Scientist: What surface does this 64-residue minibinder cover on its target, a heavy metal-binding domain-containing protein from Bacteroides?

The target sequence is: MIDYSMLTKEGYFVTESNSVSFDYEAIGSIYAVEVGGWVSKDGRPEPTDLKEKYYINSNHKQVYQTPSLQKAYRNLANKLKSVGANGLINLKVNFTTDSSIGNPQKIVITGMAIKK

The starting binder is: SDEEPREIILEGLRDAIRNRDPKSEYLNLMNARRFVEERGGFSEADRRFLRRVRDTVRRLKAEQ

This is the structural model for those sequences.
């Protein structure tokens, strides 16, 4: 289930439909992209040494986190605000997975920013 | 240079597979994708690198 209540709780009208029953101004297409990331187990800064950063074994100090839908929506909300939108229609969410492991690697959210 | 991180990632992947450590193998696959995604993922060298990653997994697992 894709839950976009984070946007609606902030007062944005949100729908996956490309049609609505009210008049609106179409502002334009917007998107947000979130990728999986590596974080330190203890909140330490990201390593700058190439071997420390990129060599992975059982003692590696970073863990992989899958892309955050919450961060993707937060970025999208910021873009909606920056363009003066109060709504988003034709919402689409795409997950890209690694076929060998099945976990999402990337989240892409698209839609049309509107002012109703 | 970008070849050094690619070789480091492949070394970790080979070590994980040879040690039969599926958690480290998974992390090294995500590590390879991290490297490519951080750089935009459009270069010919990055595409070749991802193919090397996949081929390395297939070859080493076939040897087991």
């Amino acid at each position: 289930m894709i839950d976009y209540s984070m946007l609606t709780k902030e007062g944005y009208f949100v729908t996956e439909s490309n049609s609505v029953s009210f008049d609106y101004e179409a502002i334009g297409s917007i998107y947000a992209v979130e990728v999986g990331g590596w974080v330190s187990k203890d909140g330490r800064p990201e390593p700058t040494d190439l071997k420390e950063k990129y060599y992975i074994n059982s003692n590696h100090k970073q863990v992989y986190q899958t892309p955050s839908l919450q961060k993707a929506y937060r970025n999208l909300a910021n873009k909606l605000k920056s363009v003066g939108a109060n709504g988003l229609i034709n919402l689409k969410v795409n997950f890209t997975t690694d076929s060998s492991i099945g976990n999402p690697q990337k989240i892409v959210i698209t839609g049309m920013a509107i002012k109703k | 240079s970008d070849e050094e991180p690619r070789e480091i990632i492949l070394e970790g992947l080979r070590d994980a597979i040879r040690n039969r450590d599926p958690k480290s193998e998974y992390l090294n696959l995500m590590n390879a994708r991290r490297f490519v995604e951080e750089r935009g993922g459009f270069s010919e060298a990055d595409r070749r690198f991802l193919r090397r990653v996949r081929d390395t997994v297939r070859r080493l697992k076939a040897e087991q």

Colleague: Its first helix lies against target L50, K51, Y54 and Y55. Its second also meets target Y54 and extends over W38, I56 and Y64. These structures and all the binding outcomes are computed, with no experiments behind them. Each variant is compared with the reference, the best design so far.

Scientist: Would P5F with G12W tighten or loosen the grip on the target?

Colleague: Loosen it, by prediction. Binder P5 rests against target L50 and Y54, while G12 just grazes target Y55 and I56. The variant has no reliable pose. Two large rings might crowd this face, but neither can be blamed individually.

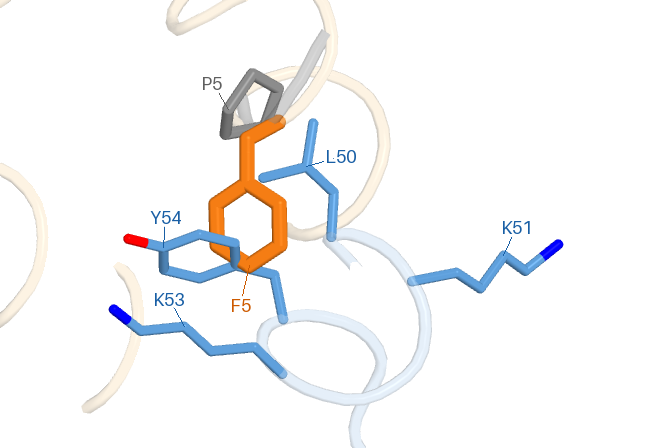
P5F laid onto the reference pose, with the old side chain gray, the new one orange, and target L50, K51, K53 and Y54 blue. The close-ups each come from a single predicted structure, whose polar contacts are dashed; some don't hold up in repeat predictions, and the text doesn't count them.

Scientist: What would you anticipate from D15W with R33H?

Colleague: Essentially no change in predicted binding. Binder position 15 loses its hydrogen bond to target Y55. Position 33 trades a salt bridge with target D98 for packing against D98 and I101 through N103, plus a hydrogen bond to the G102 backbone. Gains and losses may cancel.

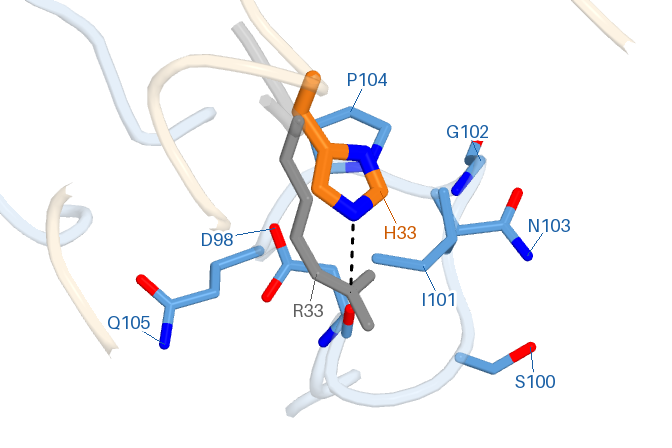
R33H beside target D98 and S100 through Q105.

Scientist: Could F35Y weaken the interaction?

Colleague: Unlikely; it is expected to stay similar. Either ring sits against target Y54, and the added hydroxyl finds no partner. Binder E4 loses contact with target L50, at little apparent cost.

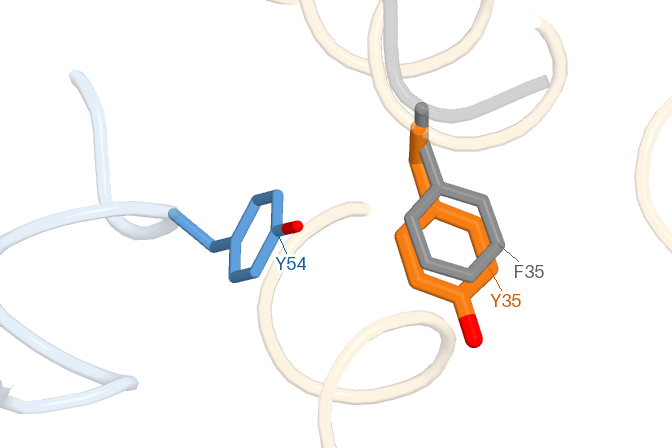
F35Y beside target Y54.

Scientist: With E37D, would the complex be more or less stable?

Colleague: About equally stable, as modelled. Neither acid at this second-helix position holds a steady target contact, so shortening it probably has little to disturb.

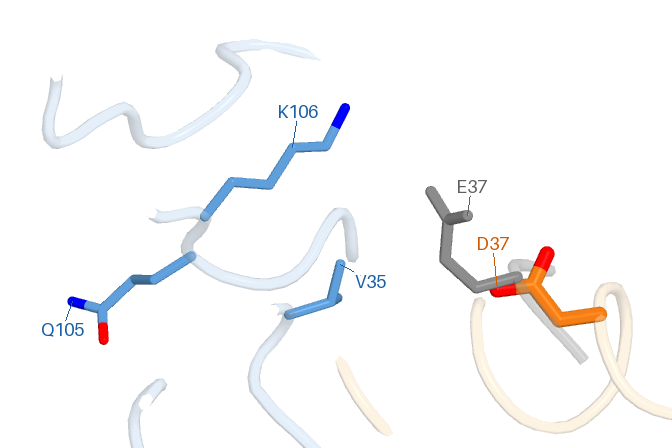
E37D with target V35, Q105 and K106.

Scientist: Rank N28E against the reference: which binds more strongly?

Colleague: The reference, in the predictions. Binder N28 lies against target I56, and the glutamate variant cannot be placed with confidence. A longer, charged side chain may fit poorly beside that hydrophobic residue.

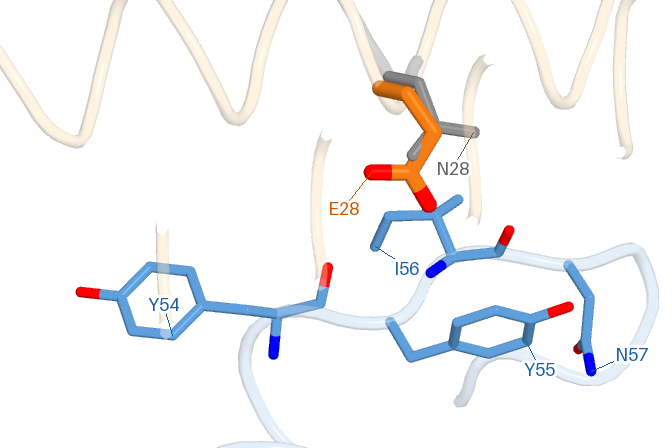
N28E laid onto the reference pose, with target Y54 through N57.

Scientist: Does D15E tighten or loosen the grip?

Colleague: Likely neither, according to the modelling. Binder D15 hydrogen-bonds to target Y55. Glutamate offers the same acidic group on a longer arm, but the pose is too uncertain to say whether the bond survives.

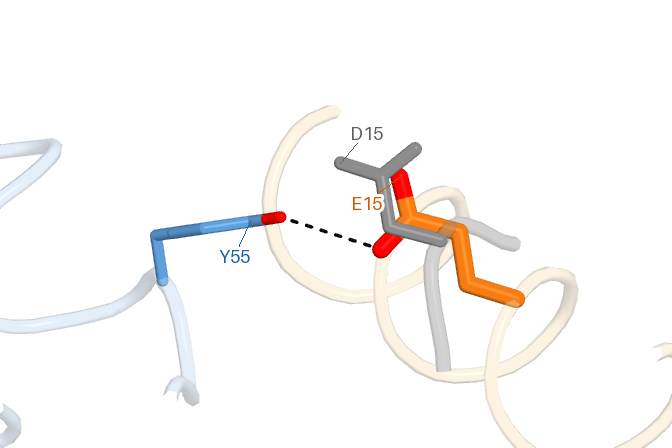
D15E with target Y55.

Scientist: If you tried P5K with D15S, what would you anticipate?

Colleague: A decline in predicted binding. This replaces both the binder proline touching target L50 and Y54 and the aspartate bonded to target Y55. No dependable pose emerges, and the two effects cannot be separated.

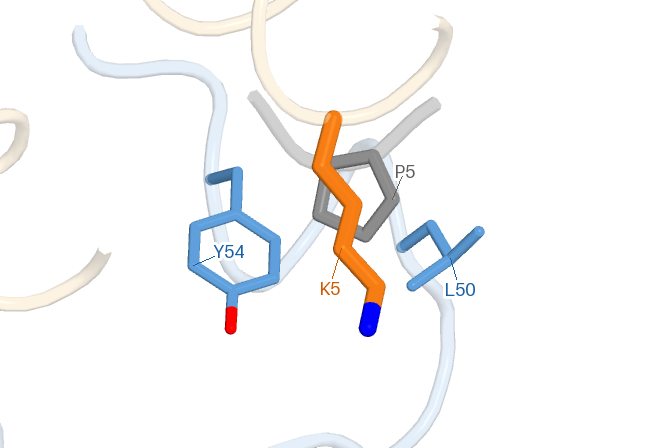
P5K with target L50 and Y54.

Scientist: Could Y26V weaken the interaction?

Colleague: Probably not; computed binding stays similar. Binder Y26 only brushes target Y64, which may be why its ring is dispensable, though the valine's placement is uncertain. The starting design is still the reference.

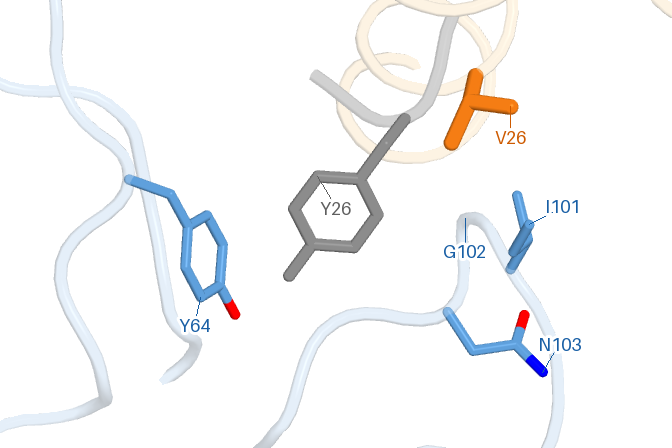
Y26V with target Y64, I101, G102 and N103.

Scientist: If M30Y went into the binder, would the complex be more or less stable?

Colleague: More stable, by prediction, and this becomes the reference. Binder M30 touches only target Y64. Tyrosine reaches target G37, W38, Y64 and P104 and hydrogen-bonds to Y64, so a broad ring with a polar tip seems to fill this site better.

The whole pose also shifts. Binder D21, K23 and S24 gain contacts with target S58, while binder P5, N28 and R34 lose their packing against target L50, I56 and W38, respectively. Some of the benefit may come from that rearrangement.

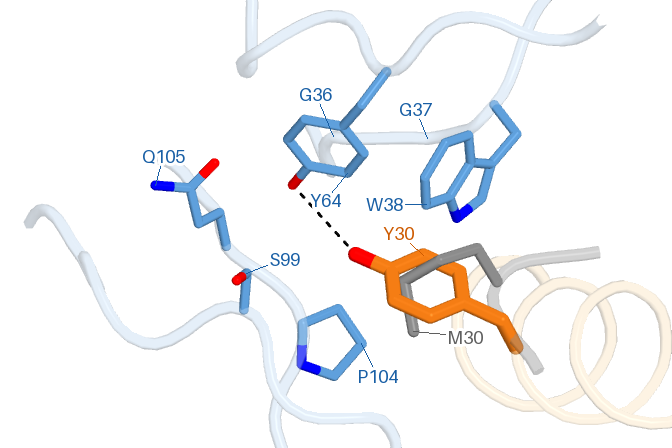
M30Y among target G37, W38, Y64, S99 and P104.

Scientist: Which binds more strongly, E37I or the reference?

Colleague: The reference is predicted to. In the shifted pose, binder E37 touches target P104 and forms a salt bridge with target K106. Isoleucine can neither pair with a charge nor hydrogen-bond through its side chain, which may matter here, but there is no trustworthy pose to confirm it.

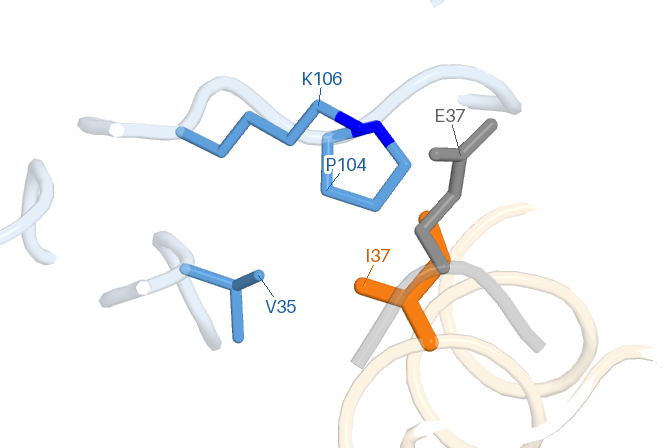
E37I with target V35, P104 and K106.

Scientist: Would R33K tighten or loosen the grip?

Colleague: Neither is expected. The binder lysine keeps the positive charge and the contact with target P104. It adds a hydrogen bond to the target G102 backbone while binder Y30 loses its bond to target Y64, plausibly an even trade.

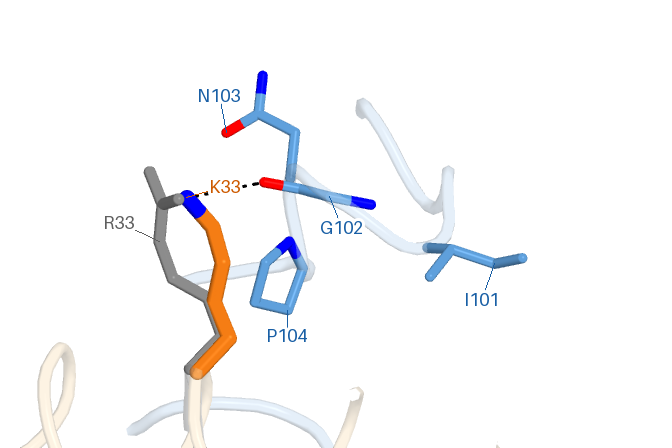
R33K beside target I101 through P104.

Scientist: What outcome would you anticipate for S24A?

Colleague: A decline in modelled binding. Binder S24 sits against target N57 and hydrogen-bonds to both the side chain and backbone of target S58. Alanine lacks the hydroxyl, so losing that polar attachment is a reasonable explanation, although the variant's pose is unresolved.

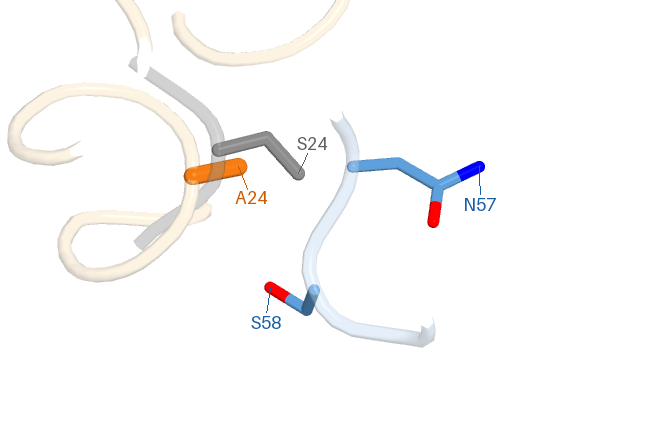
S24A with target N57 and S58.

Scientist: Could L27K weaken the interaction?

Colleague: Unlikely; it is predicted to strengthen it, and it joins M30Y in the reference. Binder L27 touches target W38, I56 and S58. Lysine keeps the first two and reaches target Q62 in place of S58. Its long carbon chain can apparently do leucine's packing while carrying a charged tip toward a polar neighbor.

Binder Y30 and N31 also gain hydrogen bonds to the backbones of target Q105 and W38, respectively. Binder N28 swaps a backbone hydrogen bond for packing at target I56, and some contacts with target S58 go.

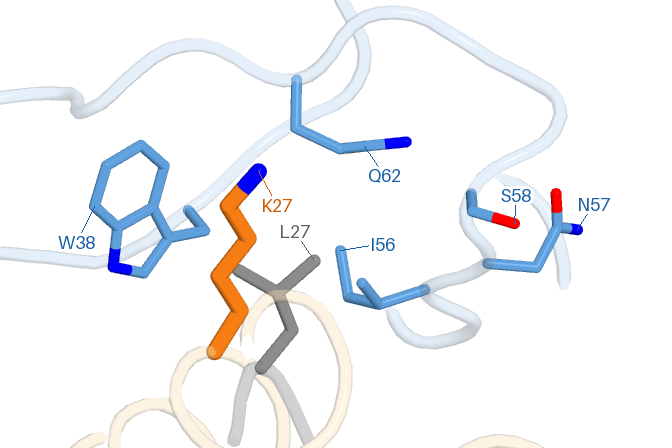
L27K among target W38, I56, S58 and Q62.

Scientist: With R34H and E38K together, is the complex more or less stable?

Colleague: Much less stable, as computed. Binder R34 runs along target V35 through G37, hydrogen-bonding to the V35 backbone and to Q65. Histidine keeps part of that packing and bonds to the target G36 backbone instead. Binder K38 removes the like-charge pairing with target E34 but scarcely reaches target V35, which E38 touches. Binder Y30 also loses contact with target S99 and S100. Thinner packing may explain the drop, and either mutation could be responsible.

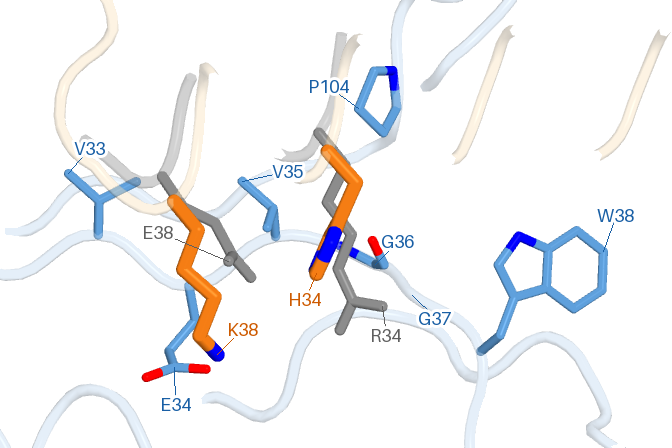
R34H and E38K with target V33 through W38 and P104.

Scientist: How does D15I with E38F rank against the reference?

Colleague: The reference is predicted to bind far more strongly. Isoleucine cannot make binder D15's hydrogen bond to target Y55, and phenylalanine may be too bulky beside target V35. Without a credible pose, contacts cannot settle the cause.

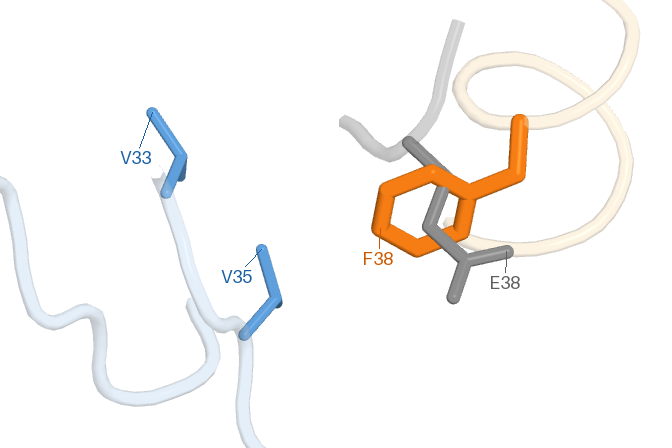
E38F with target V33 and V35.

Scientist: Would Y30V tighten or loosen the grip?

Colleague: Likely neither, the predictions say. The binder valine still touches target W38 and P104, but gives up tyrosine's other packing and its hydrogen bonds to target Y64, S99 and Q105. Binder K27, L29 and E37 lose contacts too. The contacts don't explain why this costs so little, and they caution against crediting tyrosine's earlier gain to its hydroxyl. The reference keeps Y30.

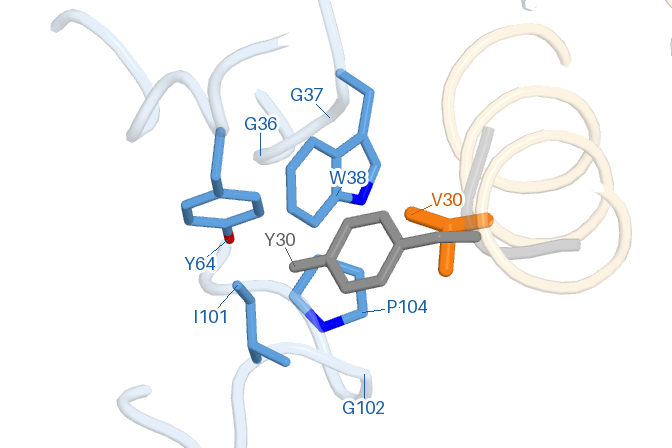
Y30V among target G37, W38, Y64 and P104.

Scientist: What would you anticipate from N28L with L29I?

Colleague: A steep decline in predicted binding. Binder N28 meets target I56, and binder L29 meets target I101. The variant has no convincing pose, so the cause stays open, though both variants that replace N28 fare worse.

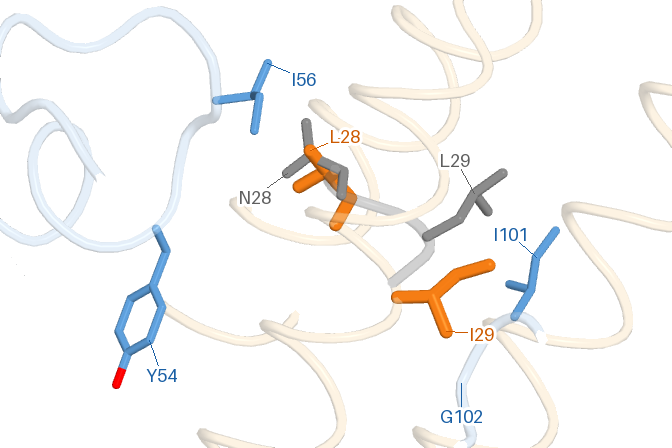
N28L and L29I with target Y54, I56, I101 and G102.

Scientist: Could E37Y weaken the interaction?

Colleague: Unlikely; modelled binding stays similar. The binder tyrosine gives up the salt bridge with target K106, but keeps contact with P104 and hydrogen-bonds to the target G102 backbone. Binder Y30 loses its bond to target S99. Taken with E37I, this suggests that position 37 benefits from a polar interaction, not necessarily a charged one.

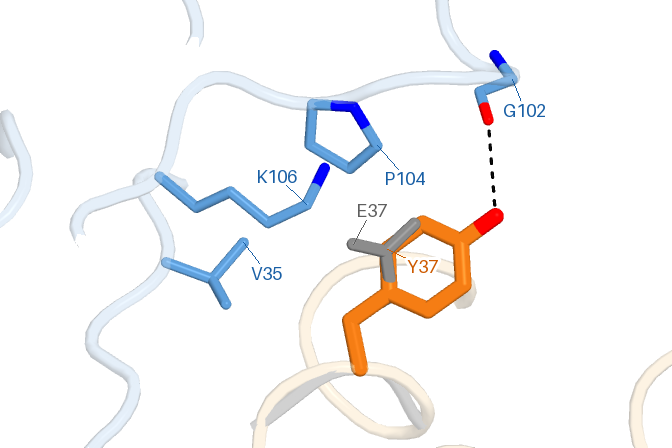
E37Y with target V35, G102, P104 and K106.

Scientist: If E37D and E38L went in together, would the complex be more or less stable?

Colleague: More stable, by prediction, and both are kept. Binder D37 preserves the salt bridge with target K106 and now lies against V35 and K106. Binder L38 packs against target E34 and V35, replacing an acid that sits close to the acidic E34. Relieving that repulsion while adding packing plausibly outweighs the contacts lost from binder N28 to target I56 and from binder R34 to target G37 and Q65. E37D alone is neutral in the starting design, but that pose differs, so leucine cannot take sole credit.

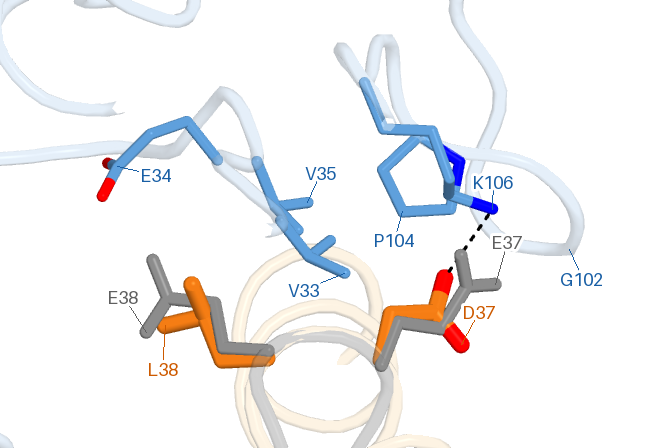
E37D and E38L with target E34, V35, P104 and K106.

Scientist: Which design is best overall?

Colleague: The one carrying L27K, M30Y, E37D and E38L. It is predicted to bind far better than the start, with a confidently modelled interface.

Its sequence is: SDEEPREIILEGLRDAIRNRDPKSEYKNLYNARRFVDLRGGFSEADRRFLRRVRDTVRRLKAEQ

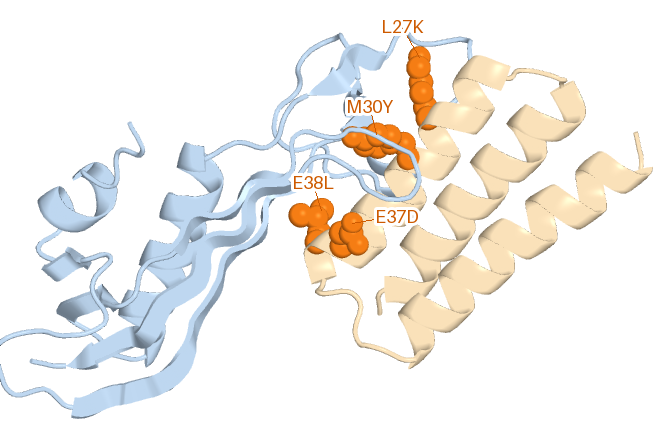
The whole final complex, with the target pale blue, the binder pale orange and the side chains that differ from the start as orange spheres.

Scientist: So what does this target want from a binder?

Colleague: The predictions favor a second helix that combines packing with well-placed polar groups. Binder position 30 does well with a side chain reaching target W38 and P104: tyrosine improves on methionine, though valine matches it in a later reference. At position 27, lysine covers target W38 and I56 and, in the final design, hydrogen-bonds to Q62. Binder N31 and R34 bond to the target backbone at W38 and V35. Aspartate at 37 with leucine at 38 suits target K106, V35 and E34.

On the first helix, the favored design keeps P5, I8 and I9 as nonpolar packing around target Y54, with binder E11 paired to target K51 and D15 bonded to target Y55. Binder positions 26, 33 and 35 tolerate the substitutions tried.

The predictions argue against alanine at binder position 24, glutamate at 28 and isoleucine at 37. They also disfavor both pairs that replace P5 and, most strongly, R34H with E38K, D15I with E38F, and N28L with L29I. Those warnings apply to the pairs, since none of their mutations is assessed alone.